# Reading a Nanobody Interface on a DUF1801 Domain Protein

The surface covered by the binder is a patchwork of helix ends and loops with a strand at its edge, on a DUF1801 domain-containing protein from *Devosia* sp. It mixes greasy and aromatic patches with acidic side chains, so a binder must satisfy both. The binder is a nanobody, a single antibody domain that contacts its target mainly through three loops, CDR1 to CDR3. Structures and binding effects alike were computed from models, and no experiment has tested them.

Target sequence: MLNSSARNERFHSDEVAQNYAAWPDEIRHGALELRRLIFAVCGATEGAGKLVETLKWNVPAYLTEKPKSGTTLRVEAQPGAGTYGLFVPCQTSLIEQCRDLYADIFRYEKNRGLIFAPNETLPEPELRHFIAMALTYHLKSRAKQATVV
Starting nanobody sequence: QVQLVESGGGLVQPGGSLRLSCAASGFTLTKYRLGWFRQDPGKEREFVAALIPYLGITAYADSVKGRFTISRDNAKNTLYLQMNNPKPEDTAVYYCARKRPYAYDWPPESFAYWGQGTQVTVSS

Predicted starting complex, target first:
Amino acid sequence: MLNSSARNERFHSDEVAQNYAAWPDEIRHGALELRRLIFAVCGATEGAGKLVETLKWNVPAYLTEKPKSGTTLRVEAQPGAGTYGLFVPCQTSLIEQCRDLYADIFRYEKNRGLIFAPNETLPEPELRHFIAMALTYHLKSRAKQATVV
Amino acid sequence: QVQLVESGGGLVQPGGSLRLSCAASGFTLTKYRLGWFRQDPGKEREFVAALIPYLGITAYADSVKGRFTISRDNAKNTLYLQMNNPKPEDTAVYYCARKRPYAYDWPPESFAYWGQGTQVTVSS
């Protein structure tokens, strides 16, 4: 049951809602928390473009428009492994920067993502900062504008 | 080698103040989540205060909020706990600790490196 009342932001499309709905409950709960954070950080980040929620490679994806201030964020589940995560294009420097700032606070997948286990409290302050960095990735002064905490 | 060494404990009167220190070696404290815990004999360690390093965000147990302050000195690689207006209930061994990799909550199980502890006794 996908009900927007628990997360405050309506889904922009039925296809995205169905993606979250298909995930096991414990994974879906954490993934929806990532979604909530993406919208919250975008609204609080000076210079970030308007958030567009869609599908990329059949997973929920979050882009910025007017301006295209950031790179694409994706929320993806790995139900067989019992994990979910927040992903960025592997060509960006975002995961490298995150490792330098936060060391082993996050689990990393190569240069493309942050991995979380279900039923763990998310490291929200560090995660908000990472999201802000992604949403402002293409701004010339993004390092000065990426900090939202 | 990672080490944490607490100091500054002792006897303090109610309403007084005491500052605990935690000298870190073998790592740069600004890159890790750090915390203070306390423990009565025979009981589990109890969360007191936490510091999120890069962002400088602090959190406190309700029982000490407004009375205790966590802080750090990056040049000395040292974490502090300023204990103002202590109460007899604050009597305990105090520990500083560094978070375990990939653990996100604040229970003692989320911490991998601990100091030896320093005794604080608040006279009745």

Residues are numbered sequentially along each chain. On the target, the site ran from Asp100 through Arg107, took in Phe116 and the loop from Glu120 to Pro123, and continued along a helix bearing Glu124, Pro125, Glu126 and His129.

In the starting model, CDR1 placed binder Arg33 against target Pro123 and in a salt bridge with target Glu126. CDR2 lay over target Leu101, Pro125, Glu126 and His129. CDR3 supplied Pro101, Tyr102, Tyr104 and Asp105, which met the target between Asp104 and Pro123. Each mutant below was built on the current lead, the best design up to that point.

## 1. I52F

The mutation I52F changed a CDR2 residue. Binder Ile52 had packed against target Pro125 and Glu126, offering a compact, branched hydrophobic side chain.

For I52F, the predicted direction of binding to the target was upward, by a plain margin, and the mutant became the current lead. In the model, Phe52 kept its contact with Pro125 but no longer packed on Glu126. A likely reason is that a flat aromatic ring suits a proline surface well, and that little was lost by leaving a charged neighbor.

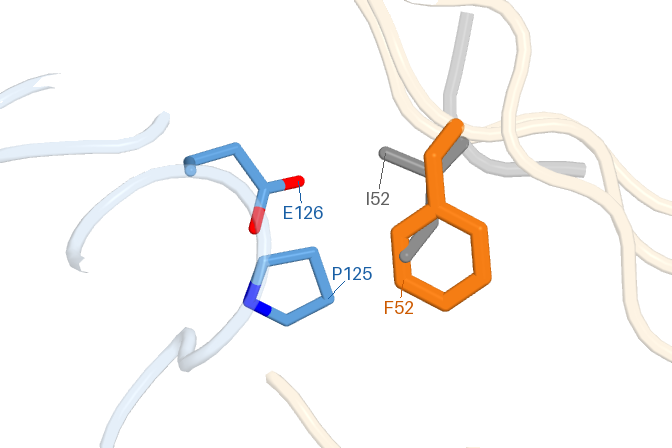
Close-up of I52F, with the old side chain in gray, the new one in orange and target residues Pro125 and Glu126 in blue. Only one of the repeated predictions is pictured each time, with dashes for its possible hydrogen bonds; a bond that most other predictions lack is treated as absent in the text.

## 2. Y102K

Y102K lay in CDR3. Binder Tyr102 had rested on target Asp104, Phe106 and Arg107, a group combining an acid, an aromatic ring and a base.

The mutation probably impaired binding, and the predicted loss was large, so the I52F design remained the current lead. No trustworthy placement emerged for Lys102, so its contacts cannot be described. The likely cost was the aromatic ring, which lysine's flexible, charged chain cannot replace beside Phe106.

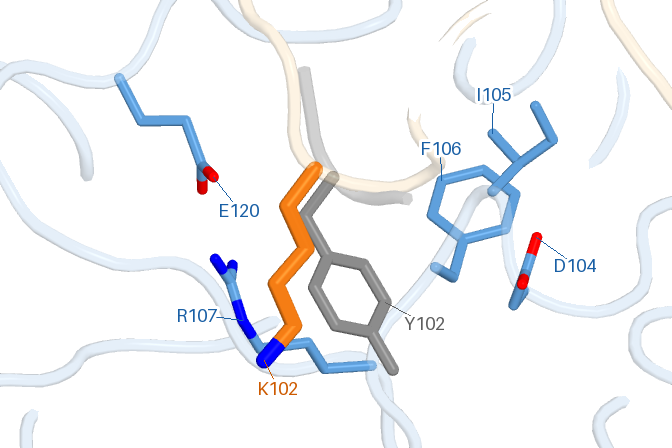
Close-up of Y102K laid onto the earlier design's pose, with target residues Asp104, Ile105, Phe106, Arg107 and Glu120.

## 3. P53M and Y102M

This mutant paired a CDR2 mutation, P53M, with a CDR3 mutation, Y102M. Binder Pro53 had packed on target Tyr102, Ile105 and Glu126. Binder Tyr102 had covered target Asp104, Phe106 and Arg107.

Against the target, the double mutant was predicted to perform far worse than the current lead, which stayed in place. Neither methionine could be positioned reliably. Methionine is hydrophobic but not aromatic, which may have mattered at position 102; the pair does not show how much each mutation contributed.

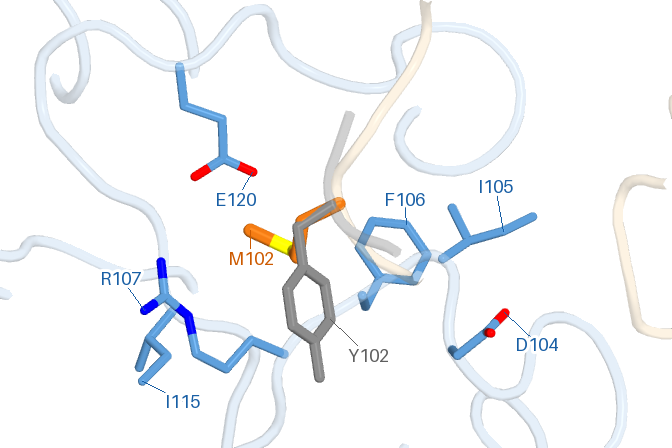
Close-up of Y102M, with target residues Asp104, Ile105, Phe106, Arg107, Ile115 and Glu120.

## 4. Y32K and Y104D

Y32K altered CDR1 and Y104D altered CDR3. Binder Tyr32 had only grazed target Ala103 and Asp104. Binder Tyr104 was far more engaged: its side chain hydrogen-bonded to the backbone of target Ile105 and packed on Ile105, Glu120, Thr121, Leu122 and Pro123.

For Y32K with Y104D, the predicted direction of binding was steeply downward, and the current lead was unchanged. The modelled complex was too uncertain to assign new contacts. One plausible reason is that Asp104 brought negative charge toward target Glu120, although this mutant alone could not separate the two mutations.

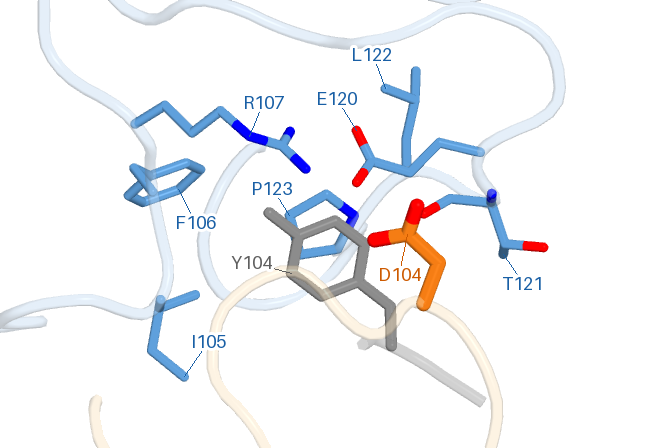
Close-up of Y104D laid onto the earlier design's pose, with target residues Ile105, Phe106, Arg107, Glu120, Thr121, Leu122 and Pro123.

## 5. Y102L

Y102L was made alone, replacing the CDR3 tyrosine that packed on target Asp104, Phe106 and Arg107 with a smaller, purely aliphatic side chain.

The mutation probably impaired binding, again by a large predicted margin, and the current lead was kept. Leu102 had no dependable position in the model. Because leucine is hydrophobic, greasiness alone was apparently not enough here; the aromatic ring or the polar hydroxyl of tyrosine seems to have been needed.

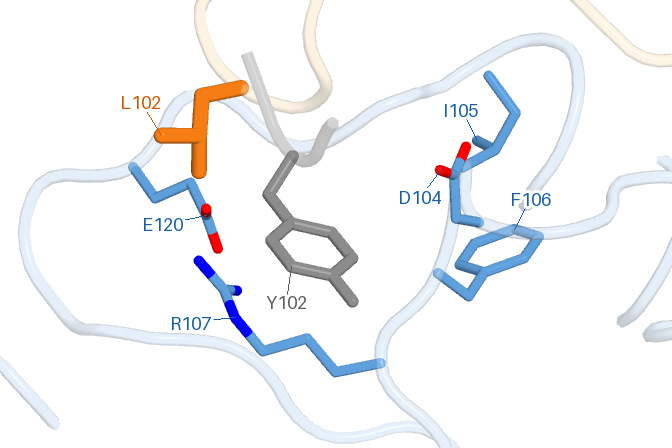
Close-up of Y102L laid onto the earlier design's pose, with target residues Asp104, Ile105, Phe106, Arg107 and Glu120.

## 6. P53G

P53G stripped the side chain from a CDR2 residue. Binder Pro53 had packed against target Tyr102, Ile105 and Glu126.

Against the target, the P53G mutant was predicted to perform worse than the current lead, a plain loss rather than a large one. The lead was retained. No settled interface was modelled for Gly53. Glycine has no side chain with which to fill the space proline had occupied, which probably explains at least part of the loss.

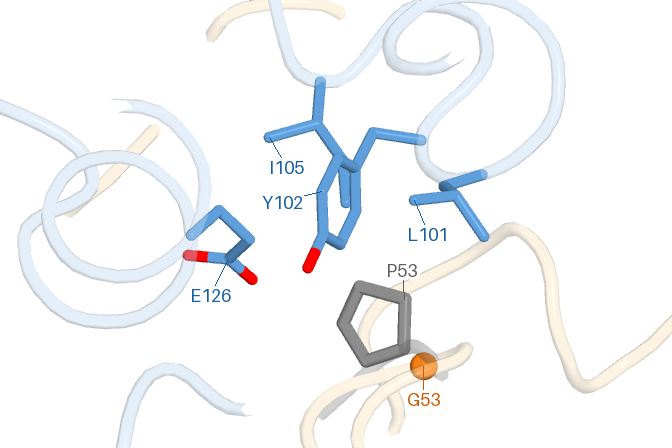
Close-up of P53G, with target residues Leu101, Tyr102, Ile105 and Glu126.

## 7. L55Y

L55Y enlarged a CDR2 side chain and gave it a hydroxyl group. Binder Leu55 had packed on target His129 and Ala146, near the end of the modelled site.

For L55Y, the predicted direction of binding to the target was sharply downward, and the current lead stood. The model gave no secure location for Tyr55. The added bulk or the added polar group may have been poorly accommodated, but this mutant could not tell those possibilities apart.

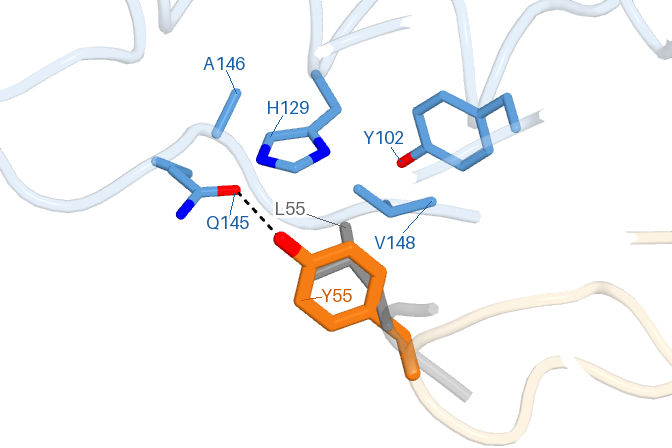
Close-up of L55Y, with target residues Tyr102, His129, Gln145, Ala146 and Val148.

## 8. I57L and Y104D

I57L shifted a branch point in a CDR2 side chain that had packed on target Val148. Y104D replaced the CDR3 tyrosine that hydrogen-bonded to the backbone of target Ile105 and packed along the stretch from Glu120 to Pro123.

Together they probably impaired binding, with a large predicted loss, so neither was carried forward. Neither new side chain had a reliable modelled position. I57L was a conservative change between hydrophobic residues, whereas Y104D exchanged an aromatic ring for a negative charge; the latter seems the likelier source of trouble, but the pair does not prove it.

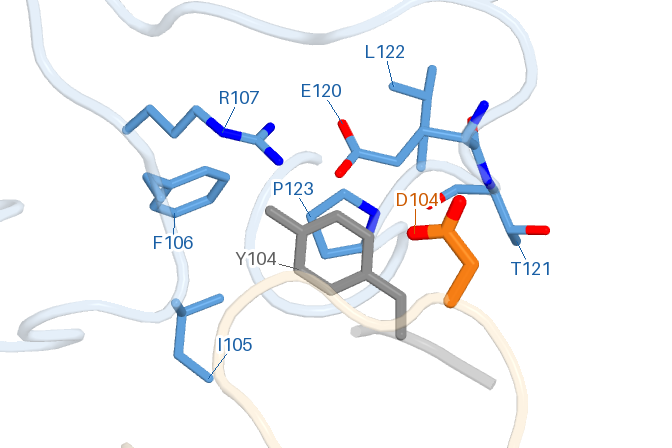
Close-up of Y104D laid onto the earlier design's pose, with target residues Ile105, Phe106, Arg107, Glu120, Thr121, Leu122 and Pro123.

## 9. Y104D

Here Y104D stood by itself. The tyrosine it removed had made the same hydrogen bond to the backbone of target Ile105 and the same packing on Ile105, Glu120, Thr121, Leu122 and Pro123.

Against the target, the Y104D mutant was predicted to perform far worse than the current lead, which was kept. Asp104 could not be placed with confidence. This isolated the mutation as sufficient for a large predicted loss, consistent with an acidic side chain being unwelcome near target Glu120.

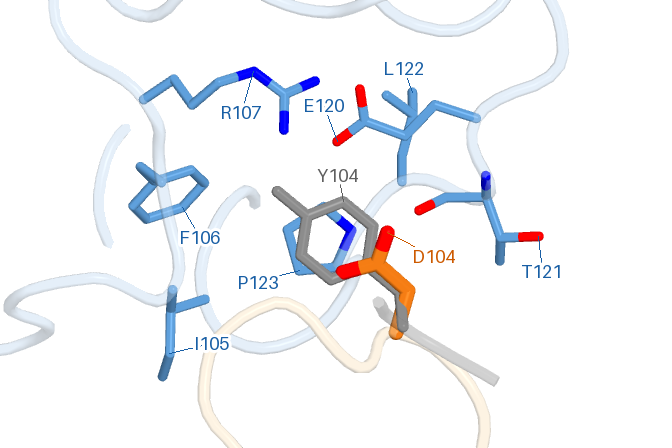
Close-up of Y104D, with target residues Ile105, Phe106, Arg107, Glu120, Thr121, Leu122 and Pro123.

## 10. P101L and Y102M

Two neighboring CDR3 residues changed. Binder Pro101 had packed on target Asp104, and binder Tyr102 had packed on target Asp104, Phe106 and Arg107.

For P101L with Y102M, the predicted direction of binding was strongly downward, and the current lead remained. No firm contacts could be assigned to either residue. Loss of the aromatic ring at position 102 offers a reasonable explanation, but the effect of P101L cannot be separated from it.

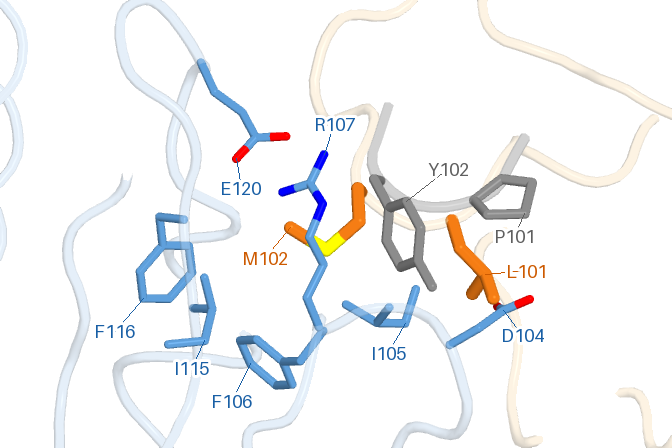
Close-up of Y102M and P101L laid onto the earlier design's pose, with target residues Asp104, Ile105, Phe106, Arg107, Ile115, Phe116 and Glu120.

## 11. K99T and P107G

Both mutations fell in CDR3, at residues without steady target contact. K99T removed a positive charge, and P107G replaced a rigid residue with a flexible one.

The pair probably improved binding, by a large predicted margin, and both mutations entered the current lead. Thr99 and Gly107 still made no steady contact with the target. Elsewhere, binder Tyr32 now packed on target Ala103, while binder Lys31 lost a salt bridge with target Asp100. These contacts do not explain so large a gain. An effect on the shape of CDR3 is possible, but it was not shown, nor can the credit be divided.

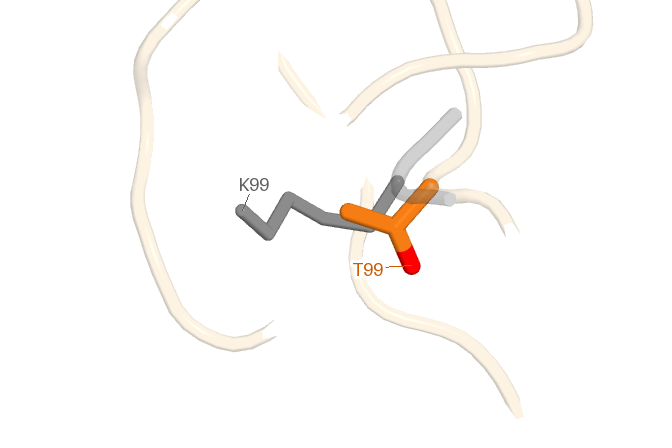
Close-up of K99T, where no target residue is close enough to be drawn.

## 12. L55F and D105E

L55F changed the CDR2 leucine, which had packed on target His129 and Gln145. D105E lengthened an acidic CDR3 side chain that had made only slight contact with target Thr121.

Against the target, this double mutant was predicted to perform better than the current lead, by a plain margin, and it took over that role. Phe55 packed on His129, and Glu105 hydrogen-bonded to Thr121. Binder Lys31 also regained its salt bridge with target Asp100 and packed on Leu101. Aromatic contact with His129 and the longer reach of glutamate may both have helped, but their shares are unknown.

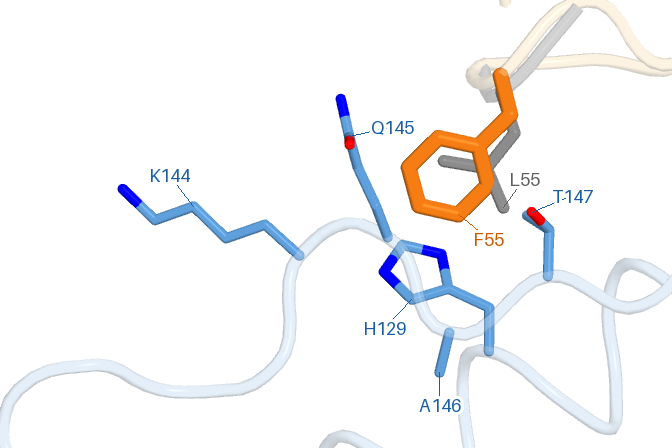
Close-up of L55F, with target residues His129, Lys144, Gln145, Ala146 and Thr147.

## 13. Y104N

Y104N put a small, neutral, polar side chain in place of the CDR3 tyrosine. That tyrosine had hydrogen-bonded to the backbone of target Ile105 and packed on Ile105, Glu120, Thr121 and Pro123.

For Y104N, there was no predicted direction in binding to the target, up or down: the mutant ranked about level with the current lead, which was retained. Asn104 hydrogen-bonded to the backbone of target Thr121 and packed on Pro123. Binder Lys31 also packed on Asp100, and Glu105 on Thr121. Being uncharged, asparagine probably avoided the repulsion suspected for aspartate, while a new hydrogen bond may have offset the lost packing.

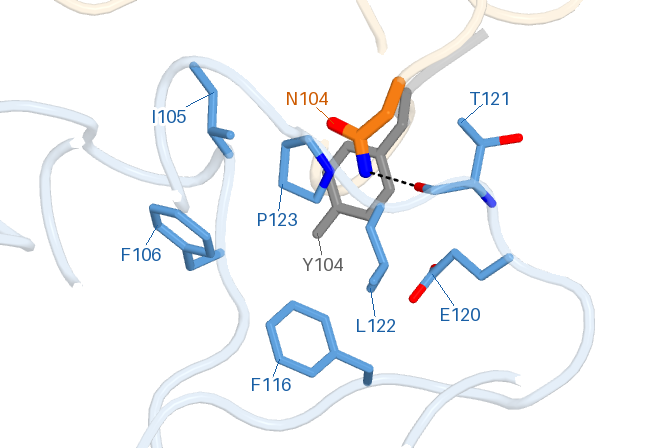
Close-up of Y104N, with target residues Ile105, Phe106, Phe116, Glu120, Thr121, Leu122 and Pro123.

## 14. Y54K and Y102L

Y54K changed a CDR2 tyrosine that had packed on target Leu101, Tyr102 and His129. Y102L changed the CDR3 tyrosine that packed on target Asp104, Phe106 and Arg107 and shared a backbone-to-backbone hydrogen bond with Asp104.

The pair probably impaired binding, by a large predicted margin, and the current lead was unchanged. The nanobody was modelled in a different place on the target. Lys54 lay only loosely near Glu15 and Gln18, while Leu102 packed on Arg10, Phe11, Ser13 and Asp14 and its backbone hydrogen-bonded to Asp14. Losing two aromatic anchors may have weakened the original arrangement, though the contribution of Y54K was not isolated.

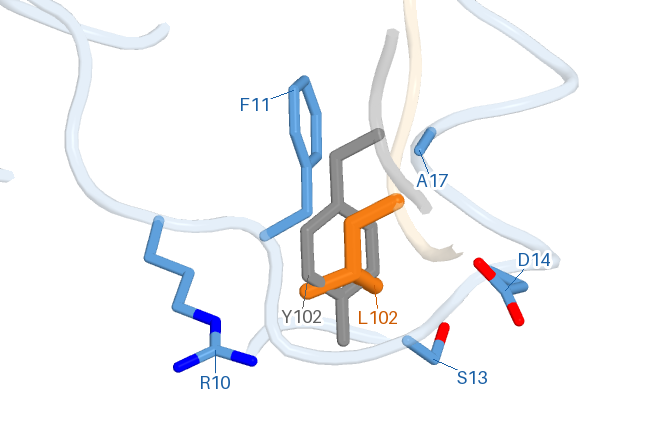
Close-up of Y102L with the old binder laid onto the new pose, showing target residues Arg10, Phe11, Ser13, Asp14 and Ala17.

## 15. F55Y and P101Y

F55Y added a hydroxyl group to the CDR2 phenylalanine packed on target His129. P101Y replaced the CDR3 proline packed on target Asp104 with a large aromatic residue.

Against the target, the double mutant was predicted to perform far worse than the current lead, so neither mutation was adopted. The contacts of both tyrosines remained unresolved. The hydroxyl at position 55 may have been unfavorable, as L55Y had also fared poorly, but P101Y could equally have contributed.

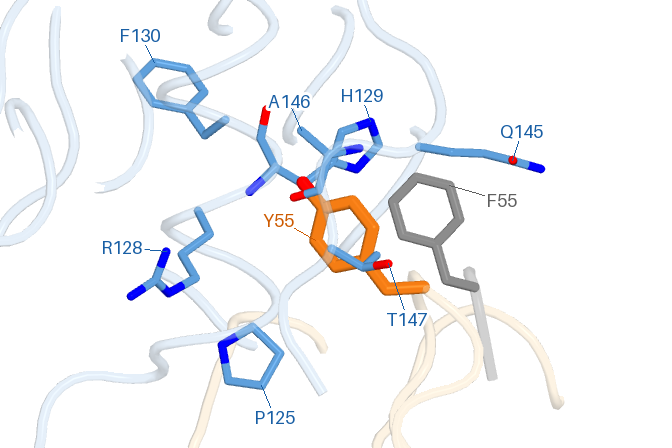
Close-up of F55Y laid onto the earlier design's pose, with target residues Pro125, Arg128, His129, Phe130, Gln145, Ala146 and Thr147.

## The final design

The overall best was the mutant that introduced L55F and D105E, which also carried I52F, K99T and P107G. Its predicted binding was far better than that of the starting nanobody, and its interface was modelled with confidence.

Final nanobody sequence: QVQLVESGGGLVQPGGSLRLSCAASGFTLTKYRLGWFRQDPGKEREFVAALFPYFGITAYADSVKGRFTISRDNAKNTLYLQMNNPKPEDTAVYYCARTRPYAYEWGPESFAYWGQGTQVTVSS

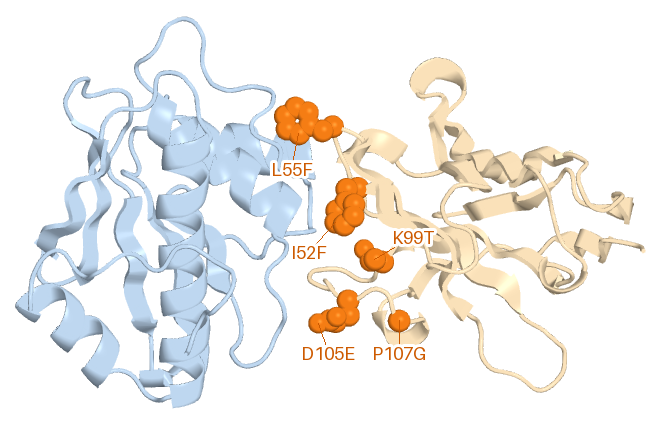
The whole final complex, with the target in pale blue, the binder in pale orange and the side chains that differ from the start as orange spheres.

## What this target wants from a binder

The predictions favored an aromatic, polar-tipped side chain at binder position 102, where tyrosine met target Asp104, Phe106 and Arg107. Lysine and leucine each failed there alone, and methionine failed in combinations. At position 104, tyrosine and asparagine were predicted to serve about equally, whereas aspartate was strongly disfavored; a neutral side chain able to hydrogen-bond appears to suit the ground near target Glu120.

In CDR2, the predictions favored phenylalanine at position 52 against target Pro125, and proline over glycine at position 53. Position 55 accepted leucine and, alongside D105E, phenylalanine against target His129, but tyrosine is best avoided. Tyr54 also belonged to the modelled interface, though it was tested only together with Y102L.

Charge appeared useful where it met its opposite: binder Lys31 with target Asp100, and binder Arg33 with target Glu126, although neither binder residue was mutated. Glutamate at position 105 could reach target Thr121, with its separate benefit unproven. Finally, K99T and P107G showed that residues without target contact can still matter to a prediction, for reasons the contacts alone did not reveal.